# Mutating a minibinder against a Marinobacter KTSC domain protein

The target is a KTSC domain-containing protein from Marinobacter, and the sequence used here may be just one domain of it.

Target sequence: MKEHEIRARREENRVDSVKIVRSPSNAHEWVILFKDIEGKTFFLISDDDHVCSYPNLDATVEALDALGFARAEVLF

The site combines β-strands with neighboring loops. The target's strands contribute Lys19, Val21, Arg22, Val31, Leu33, Gly39 to Phe42, and Leu75. Its loops contribute Ser23 to Ser25, Phe43, His50, Val51 and Phe76.

Starting binder: NEEEEEIKEKIAKRILFSFLEYLLNSEKPSKKELKKFFKKFLEVVKGSKKMIEKVKKGLRQIGKILKKLGFEEAVKIFEEFIKAFNEKVN

Predicted complex (target, then binder):
């Protein structure tokens, strides 16, 4: 799900939860999982159609803050 | 060569994310879809010990994520998948 799509869903109160997990392709990186109110799970996708991954939690939190999220659950 | 390995790594990454997304959105993963993913993993690792180890690590990470999220049924199916994959590539 691209940035503009997730912003729209957040503003409409259609995002149920936000989770931060380690990347399945590189355990030293983090990825963001959104779950909508219908129970479907999506990755955050960049404009060039890659799953957004982050080198540390600081960068991950900054990305979520820029999208307007107030909280997320981190799974180690 | 390096270009061919980079292409394989990108393909493996895409399969790993797609597989995780499939498992997270499936109450009951289908045997047909699991066979498709199994074939894709075998194709991307064919003839490369480096790629076999990368895919094994990625699959272990998916298993950890599923366990932490409490997807107990998916964990059982996934453990059978990993066992079969490891037997095939050893």
């Amino acid at each position: 799900m691209k940035e503009h799509e997730i912003r729209a869903r957040r503003e409409e109160n259609r995002v149920d939860s936000v989770k931060i997990v380690r990347s399945p392709s590189n355990a030293h990186e983090w990825v963001i999982l959104f779950k909508d109110i219908e129970g479907k799970t999506f990755f955050l996708i960049s404009d060039d159609d890659h799953v957004c991954s982050y080198p540390n939690l600081d960068a991950t939190v900054e990305a979520l803050d820029a999208l307007g999220f107030a909280r997320a659950e981190v799974l180690f | 060569n390096e270009e061919e390995e980079e292409i394989k790594e990108k393909i493996a990454k895409r399969i790993l994310f797609s597989f995780l997304e499939y498992l997270l959105n499936s109450e009951k993963p289908s045997k047909k879809e699991l066979k498709k993913f199994f074939k894709k993993f075998l194709e991307v690792v064919k003839g490369s010990k480096k790629m076999i180890e990368k895919v094994k690590k990625g699959l272990r990470q998916i298993g950890k994520i599923l366990k932490k999220l409490g997807f107990e049924e998916a964990v059982k199916i996934f453990e059978e998948f990993i066992k079969a994959f490891n037997e095939k590539v050893n």

This 90-residue minibinder meets the site with helices 1 and 3. All structures here are computer models, so every effect on binding is a prediction rather than a measurement. Each mutant is compared with the parent, the best design up to that point. Residues belong to the binder unless assigned to the target.

## L20W + K68L

Leu20 in helix 1 rests on target Pro24 and Phe43. Lys68 in helix 3 contacts target Leu75 and Phe76, hydrogen-bonding to the latter's backbone. Predicted binding is essentially unchanged, so the parent stays. Trp20 additionally reaches target Val21, Val31 and Leu33, but Leu68 only grazes its partners, and Leu16 and Leu24 each lose a contact. Gains and losses may cancel.

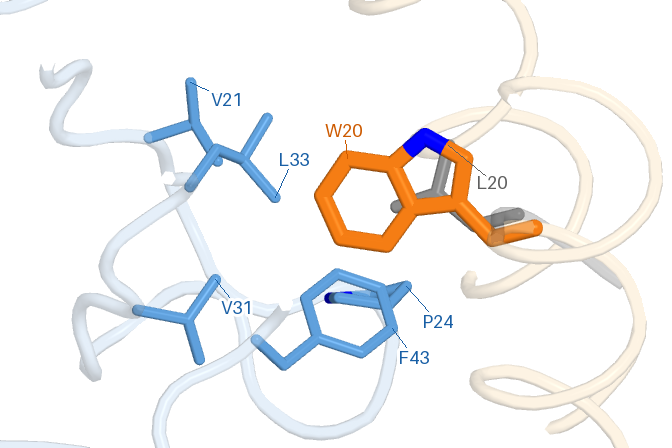
L20W beside target Val21, Pro24, Val31, Leu33 and Phe43, with the old side chain gray, the new one orange and the target's residues blue. In every panel, a dashed line is a polar contact in that particular model; the text goes by what most predictions agree on, which may be fewer bonds.

## E21R + N25Q + Q61R

In helix 1, Glu21 leans on target Phe43, while Asn25 packs against target Thr41 and hydrogen-bonds to its backbone. Gln61 in helix 3 touches target Arg22 and Pro24. The mutant underperforms badly in silico. Gln25 keeps the bond without the packing, and Arg61 trades target Arg22 for Asn26, Ala27 and a backbone bond to Pro24. Added positive charge near target Arg22 may be costly.

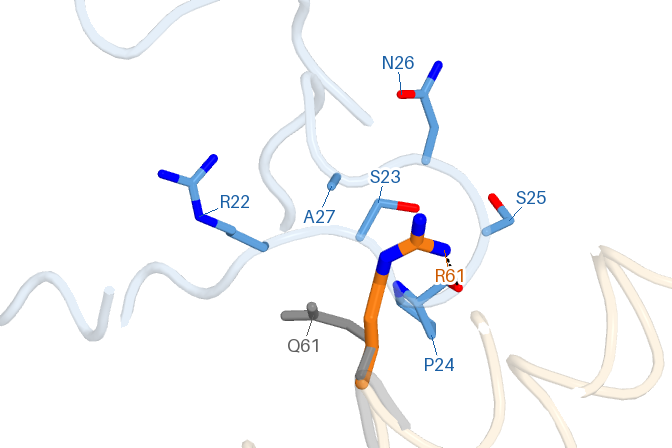
Q61R with target residues Arg22 through Ala27.

## F17I + Q61F + I62Y

Phe17 in helix 1 sits against target Pro24, Val31, Phe43 and Val51. Gln61 and Ile62 also meet target Pro24. Predicted binding is far weaker. The model cannot place this binder reliably, so its contacts are unknown, though two new rings might crowd the target's proline loop.

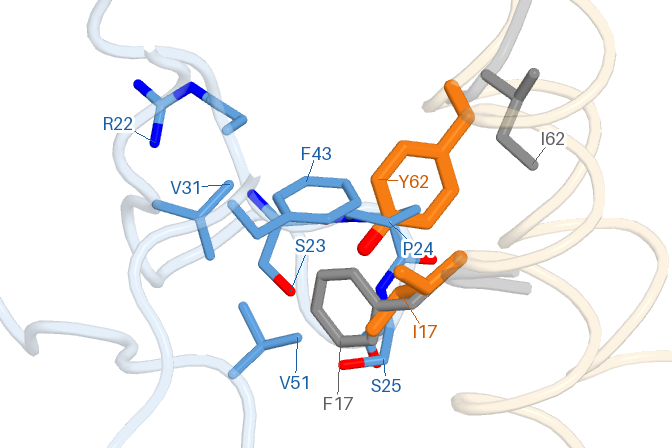
F17I and I62Y, overlaid on the parent's pose, near target Pro24, Val31, Phe43 and Val51.

## F17L + N25Q

These mutations replace the Phe17 ring and the short amide that bonds to target Thr41. The pair is computed to be strongly unfavorable. No trustworthy binding orientation emerges, perhaps because two attachment points on helix 1 are disturbed at once.

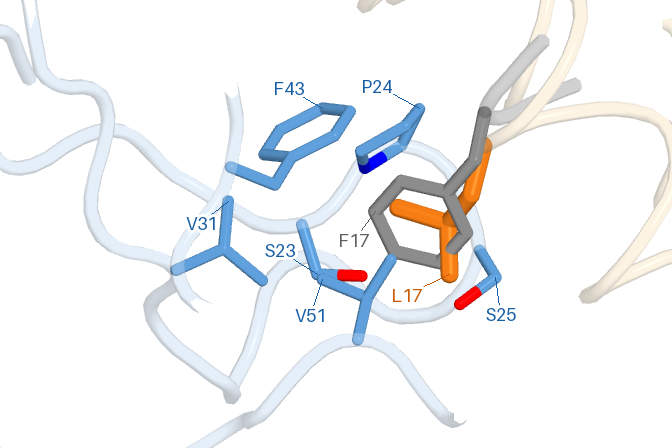
F17L near target Pro24, Val31, Phe43 and Val51.

## G58L + I62V + L69I

Along helix 3, Gly58 skims target Pro24, Ile62 presses on it, and Leu69 contacts target Lys19 and Leu75. The mutant is level with the parent by the score and is not kept. Leu58 reaches target Ser25 and helix 1 gains contacts, while Val62 recedes and Ile69 loses target Leu75, suggesting an even trade.

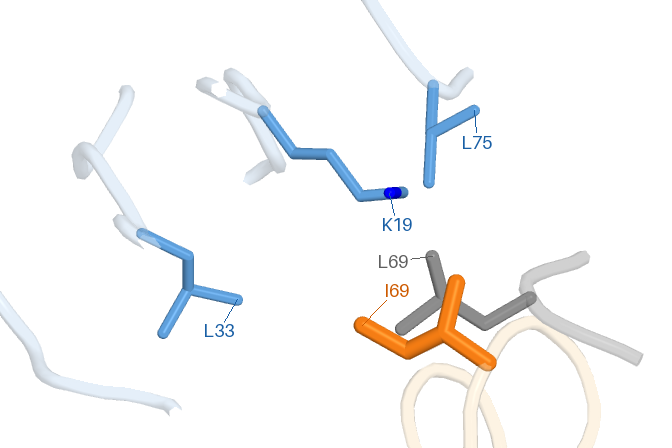
L69I beside target Lys19, Leu33 and Leu75.

## K13Q + F17L + E21R

Along helix 1, Lys13 touches target Ser25, Phe17 fills its hydrophobic patch, and Glu21 lies on target Phe43. The combination is predicted to diminish binding. Gln13 keeps its contact, but Leu17 misses target Val31 and Arg21 only brushes the surface. Leucine probably fills the patch less completely than a ring.

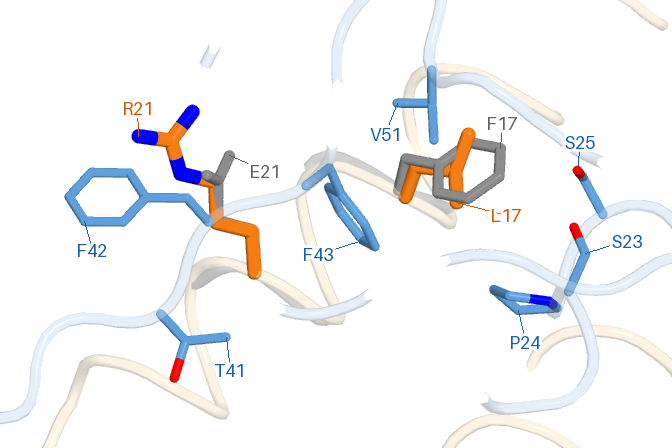
F17L and E21R near target Pro24, Thr41, Phe43 and Val51.

## K13L + G58Y + I65V

Lys13 and Gly58 border the target's Pro24–Ser25 loop, and Ile65 in helix 3 rests on target Val21. This mutant is inferior by the score. Leu13 and Tyr58 both touch target Ser25, and Arg14 gains a salt bridge to target Asp49. However, Val65 barely reaches the target, Phe17 loses target Val31, and Leu24 loses target Leu33. The new polar contact apparently cannot repay the lost packing.

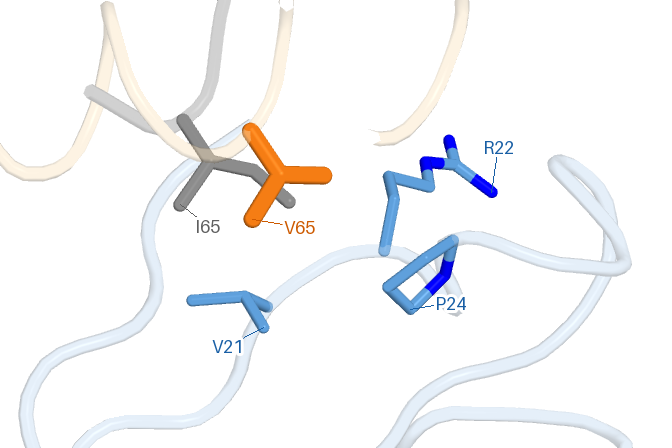
I65V beside target Val21, Arg22 and Pro24.

## E21L + N25Q + L69V

Glu21 and Asn25 meet target Phe43 and Thr41, respectively, while Leu69 spans target Lys19 and Leu75. Predicted binding is weaker. Leu21 adds target Thr41 and Val69 keeps both partners, but Gln25 again bonds without packing, and Lys68 stops packing against target Leu75 and Phe76. Glutamine may be too long to sit snugly here.

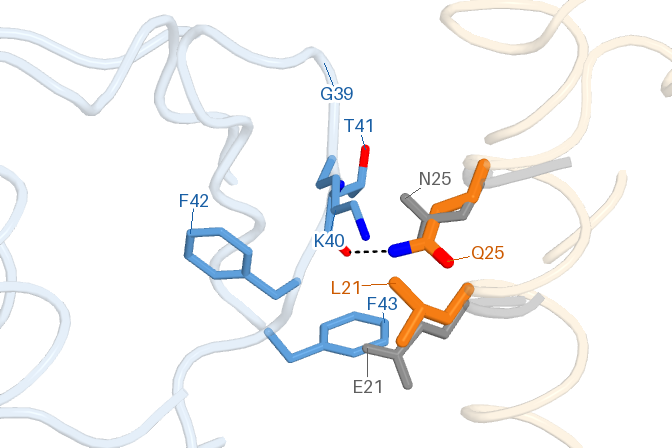
E21L and N25Q along target residues Gly39 through Phe43.

## F17L + L24K + I65V

Three hydrophobic residues change: Phe17, Ile65, and Leu24, which lies in helix 1 against target Leu33 and Thr41. The result is strongly unfavorable by computation, with no dependable model of the complex. Putting a charge against target Leu33 while shrinking two other side chains plausibly removes too much hydrophobic contact.

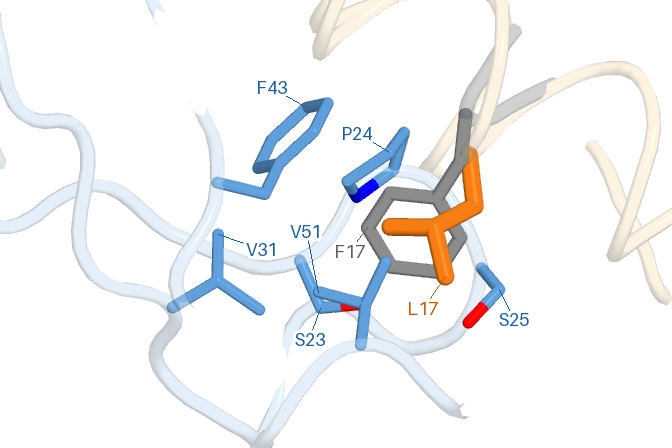
F17L, overlaid on the parent's pose, near target Pro24, Val31, Phe43 and Val51.

## K13N + L24N

Asparagines replace Lys13, next to target Ser25, and Leu24, over target Leu33 and Thr41. The mutant underperforms in silico. Asn13 holds its contact and Lys54 gains a backbone bond to target Ser25, but Asn24 scarcely meets either partner. A short polar amide is probably a poor cover for target Leu33.

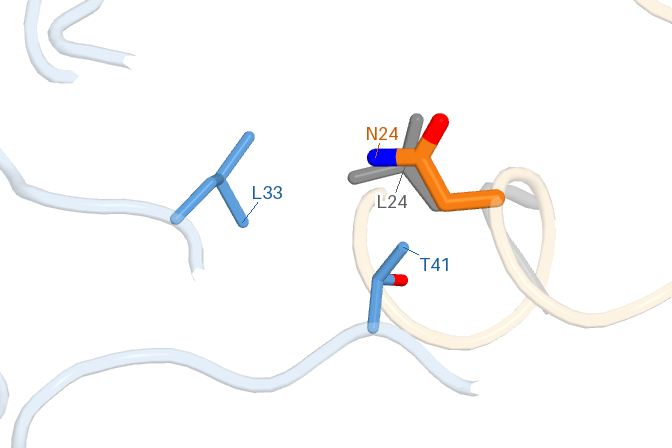
L24N beside target Leu33 and Thr41.

## F17L + I62Y

Phe17 and Ile62 approach target Pro24 from different helices. Changing both is predicted to diminish binding sharply, and the binder's placement becomes uncertain. Both mutants carrying Tyr62 behave this way, but both also lack Phe17, so the tyrosine's share is unknown.

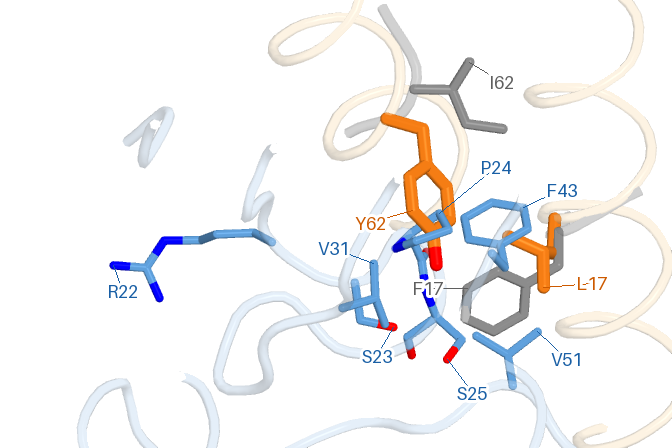
F17L and I62Y, overlaid on the parent's pose, around target Pro24, Val31, Phe43 and Val51.

## K54H + K68L

Lys54 in helix 3 has no consistent target contact, while Lys68 lies on target Leu75 and Phe76 and bonds to the latter's backbone. This pair is predicted to boost binding greatly, and the mutant becomes the parent. His54 just grazes target Ser25. Leu68 gives up the hydrogen bond but packs against both hydrophobic partners, plausibly suiting them better than a charged side chain. Still, K68L brought no net gain alongside L20W, so neither mutation can claim sole credit.

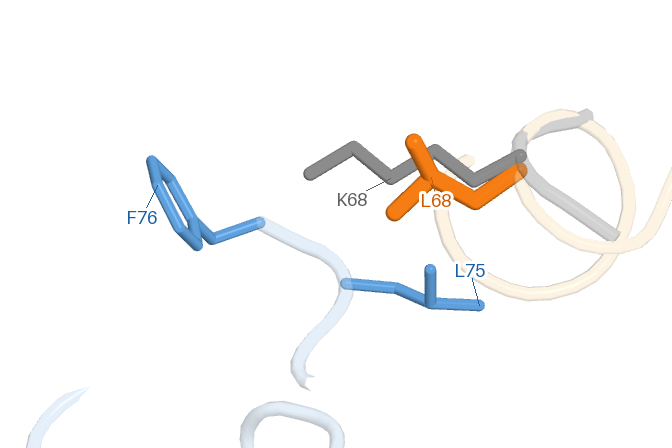
K68L beside target Leu75 and Phe76.

## K56R + I65T

Lys56 in helix 3 makes no lasting target contact, and Ile65 sits on target Val21. Predicted binding holds steady, and the parent is retained. Arg56 stays off the interface and Thr65 still meets target Val21, so position 65 seems to tolerate a smaller, more polar residue.

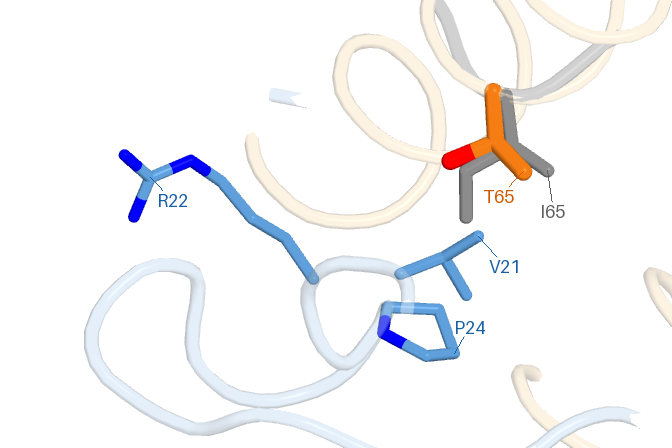
I65T beside target Val21, Arg22 and Pro24.

## K13E + F17L + E21D

Lys13, Phe17 and Glu21 run from target Ser25 across to target Phe43. The mutant is far inferior by the score. Glu13 and Asp21 keep their partners, but Leu17 again misses target Val31. Asn25, Leu68 and Leu69 also lose packing, suggesting that the fit loosens along both helices.

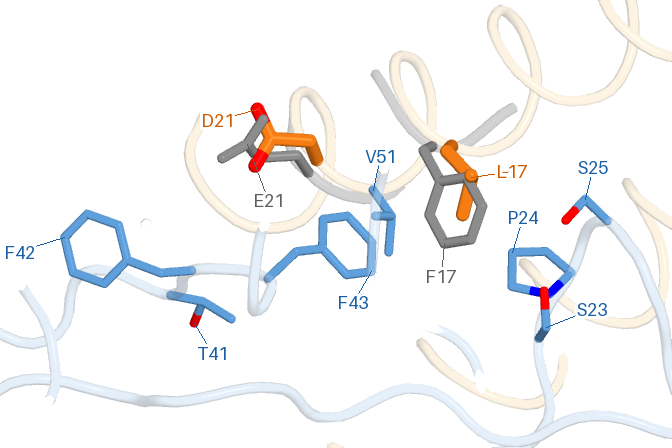
F17L and E21D near target Pro24, Thr41, Phe43 and Val51.

## K13P + L20M + L68K

Lys13 touches target Ser25, Leu20 meets target Pro24 and Phe43, and Leu68 covers target Leu75 and Phe76. These mutations are computed to be unfavorable. Pro13 and Met20 preserve their contacts, while Lys68 recovers its backbone bond but misses target Leu75. This fits a preference for leucine at 68, although proline may also strain helix 1.

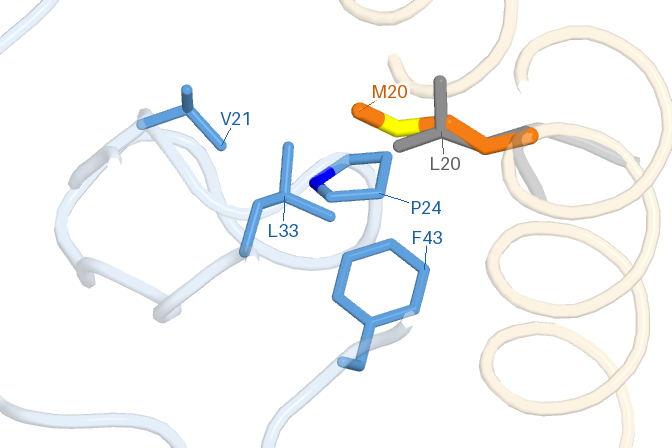
L20M beside target Val21, Pro24, Leu33 and Phe43.

## F17L + H54V + Q61R

Phe17 and Gln61 both contact target Pro24, and His54 skims target Ser25. Predicted binding is much weaker. Leu17 once more lacks target Val31, and Val54 leaves the interface. Arg61 bonds to the backbone of target Pro24, as before, and again that bond evidently fails to offset the costs.

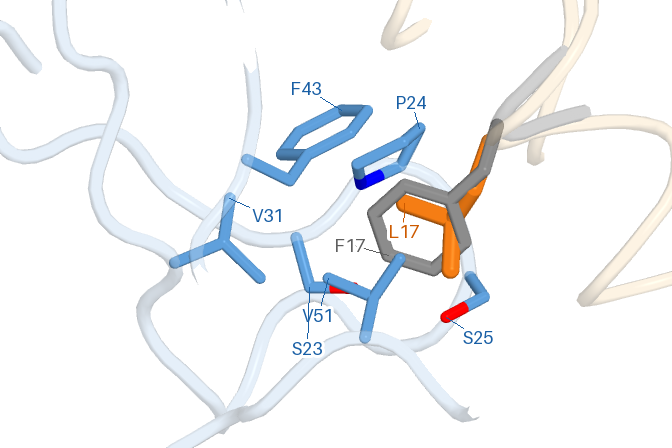
F17L near target Pro24, Val31, Phe43 and Val51.

## F17E + L68A

Phe17 and Leu68 each cover a hydrophobic patch, one around target Phe43 and the other at target Leu75 and Phe76. The mutant underperforms in silico. Glu17 retains only target Phe43 and Val51, and Ala68 only target Leu75, so reduced packing is the likely cause. The contacts do not explain why the loss is milder than in most Leu17 mutants.

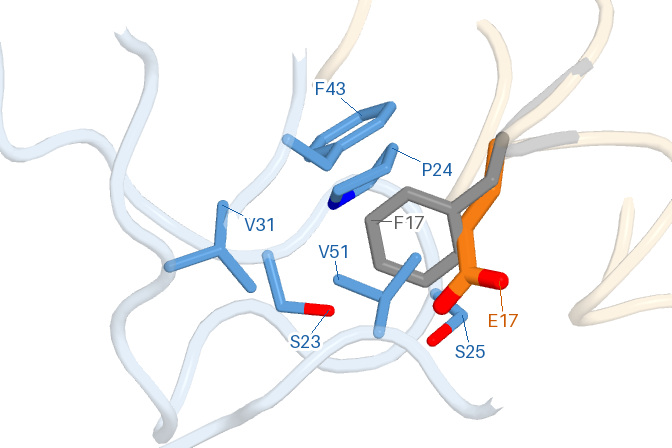
F17E near target Pro24, Val31, Phe43 and Val51.

## F17I + N25D

Phe17 contacts its four hydrophobic partners, and Asn25 bonds to the backbone of target Thr41. The pair is computed to be highly unfavorable. Ile17 touches only target Pro24 and Ser25, and Asp25 loses the bond. Aspartate lacks asparagine's side-chain hydrogen-bond donor, which may explain that loss.

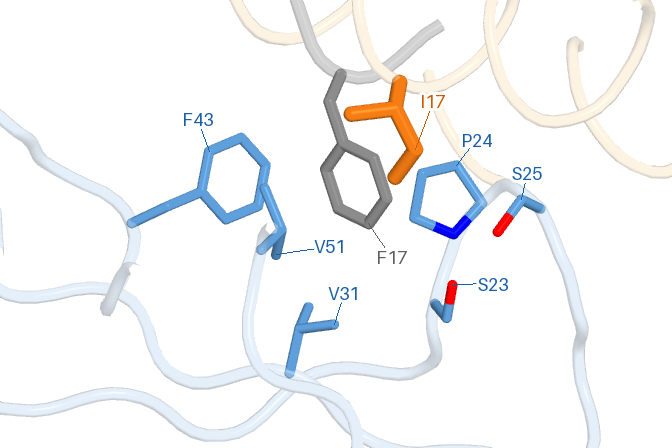
F17I near target Pro24, Ser25, Val31, Phe43 and Val51.

## E5M + K67R + F71M

Glu5 in helix 1, Lys67 in helix 3 and Phe71 in a loop all lack steady target contacts. The mutant outperforms the parent in silico and replaces it. None of the new side chains engages the target, but Gln61 now packs against target Arg22 and bonds to its backbone. The effect is presumably indirect, and the contacts do not reveal which mutation causes it.

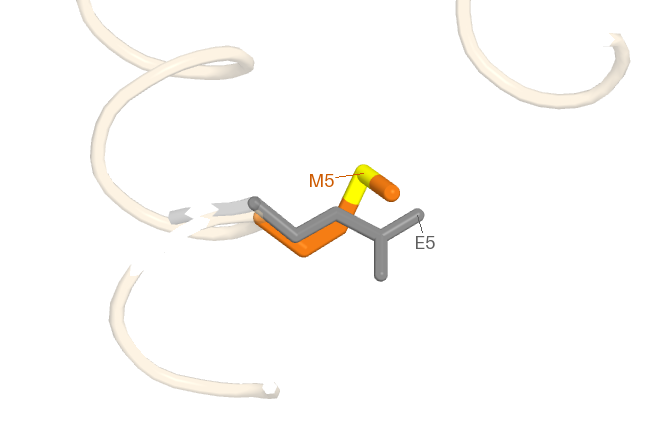
E5M, with no target residue close enough to be drawn.

## The final design

The best design carries E5M + K54H + K67R + K68L + F71M. It is far superior to the start by the score, and its interface is modeled with confidence.

Final binder: NEEEMEIKEKIAKRILFSFLEYLLNSEKPSKKELKKFFKKFLEVVKGSKKMIEHVKKGLRQIGKILRLLGMEEAVKIFEEFIKAFNEKVN

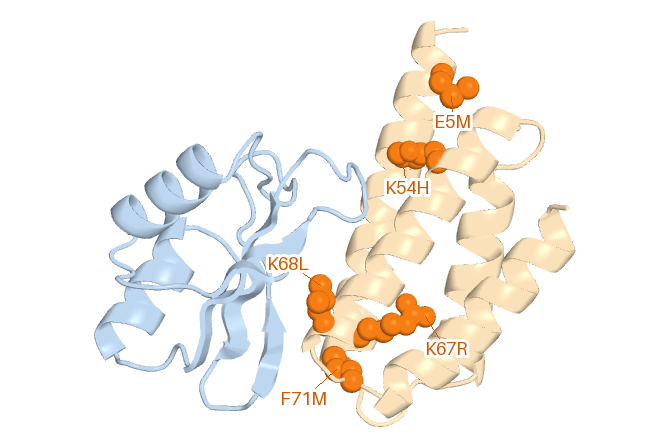
The whole final complex, with the target pale blue, the binder pale orange and side chains that differ from the start as orange spheres.

## What this target wants from a binder

On helix 1, the predictions favor Phe17 against target Pro24, Val31, Phe43 and Val51. Every mutant replacing it does worse, although none changes it alone. They also favor a hydrophobic residue at 20, Leu24 over target Leu33, and Asn25 bonding to the backbone of target Thr41.

On helix 3, they favor Gln61 beside target Arg22, a compact aliphatic residue at 62 near target Pro24, and leucines at 68 and 69 around target Leu75. Leu68 does best in combination with His54. Position 65, over target Val21, accepts isoleucine or threonine.

The predictions argue against losing the ring at 17, polar residues at 24, glutamine or aspartate at 25, and arginine at 21 or 61, though each was tested only in combination. Overall, they favor keeping both hydrophobic patches covered over adding isolated polar bonds.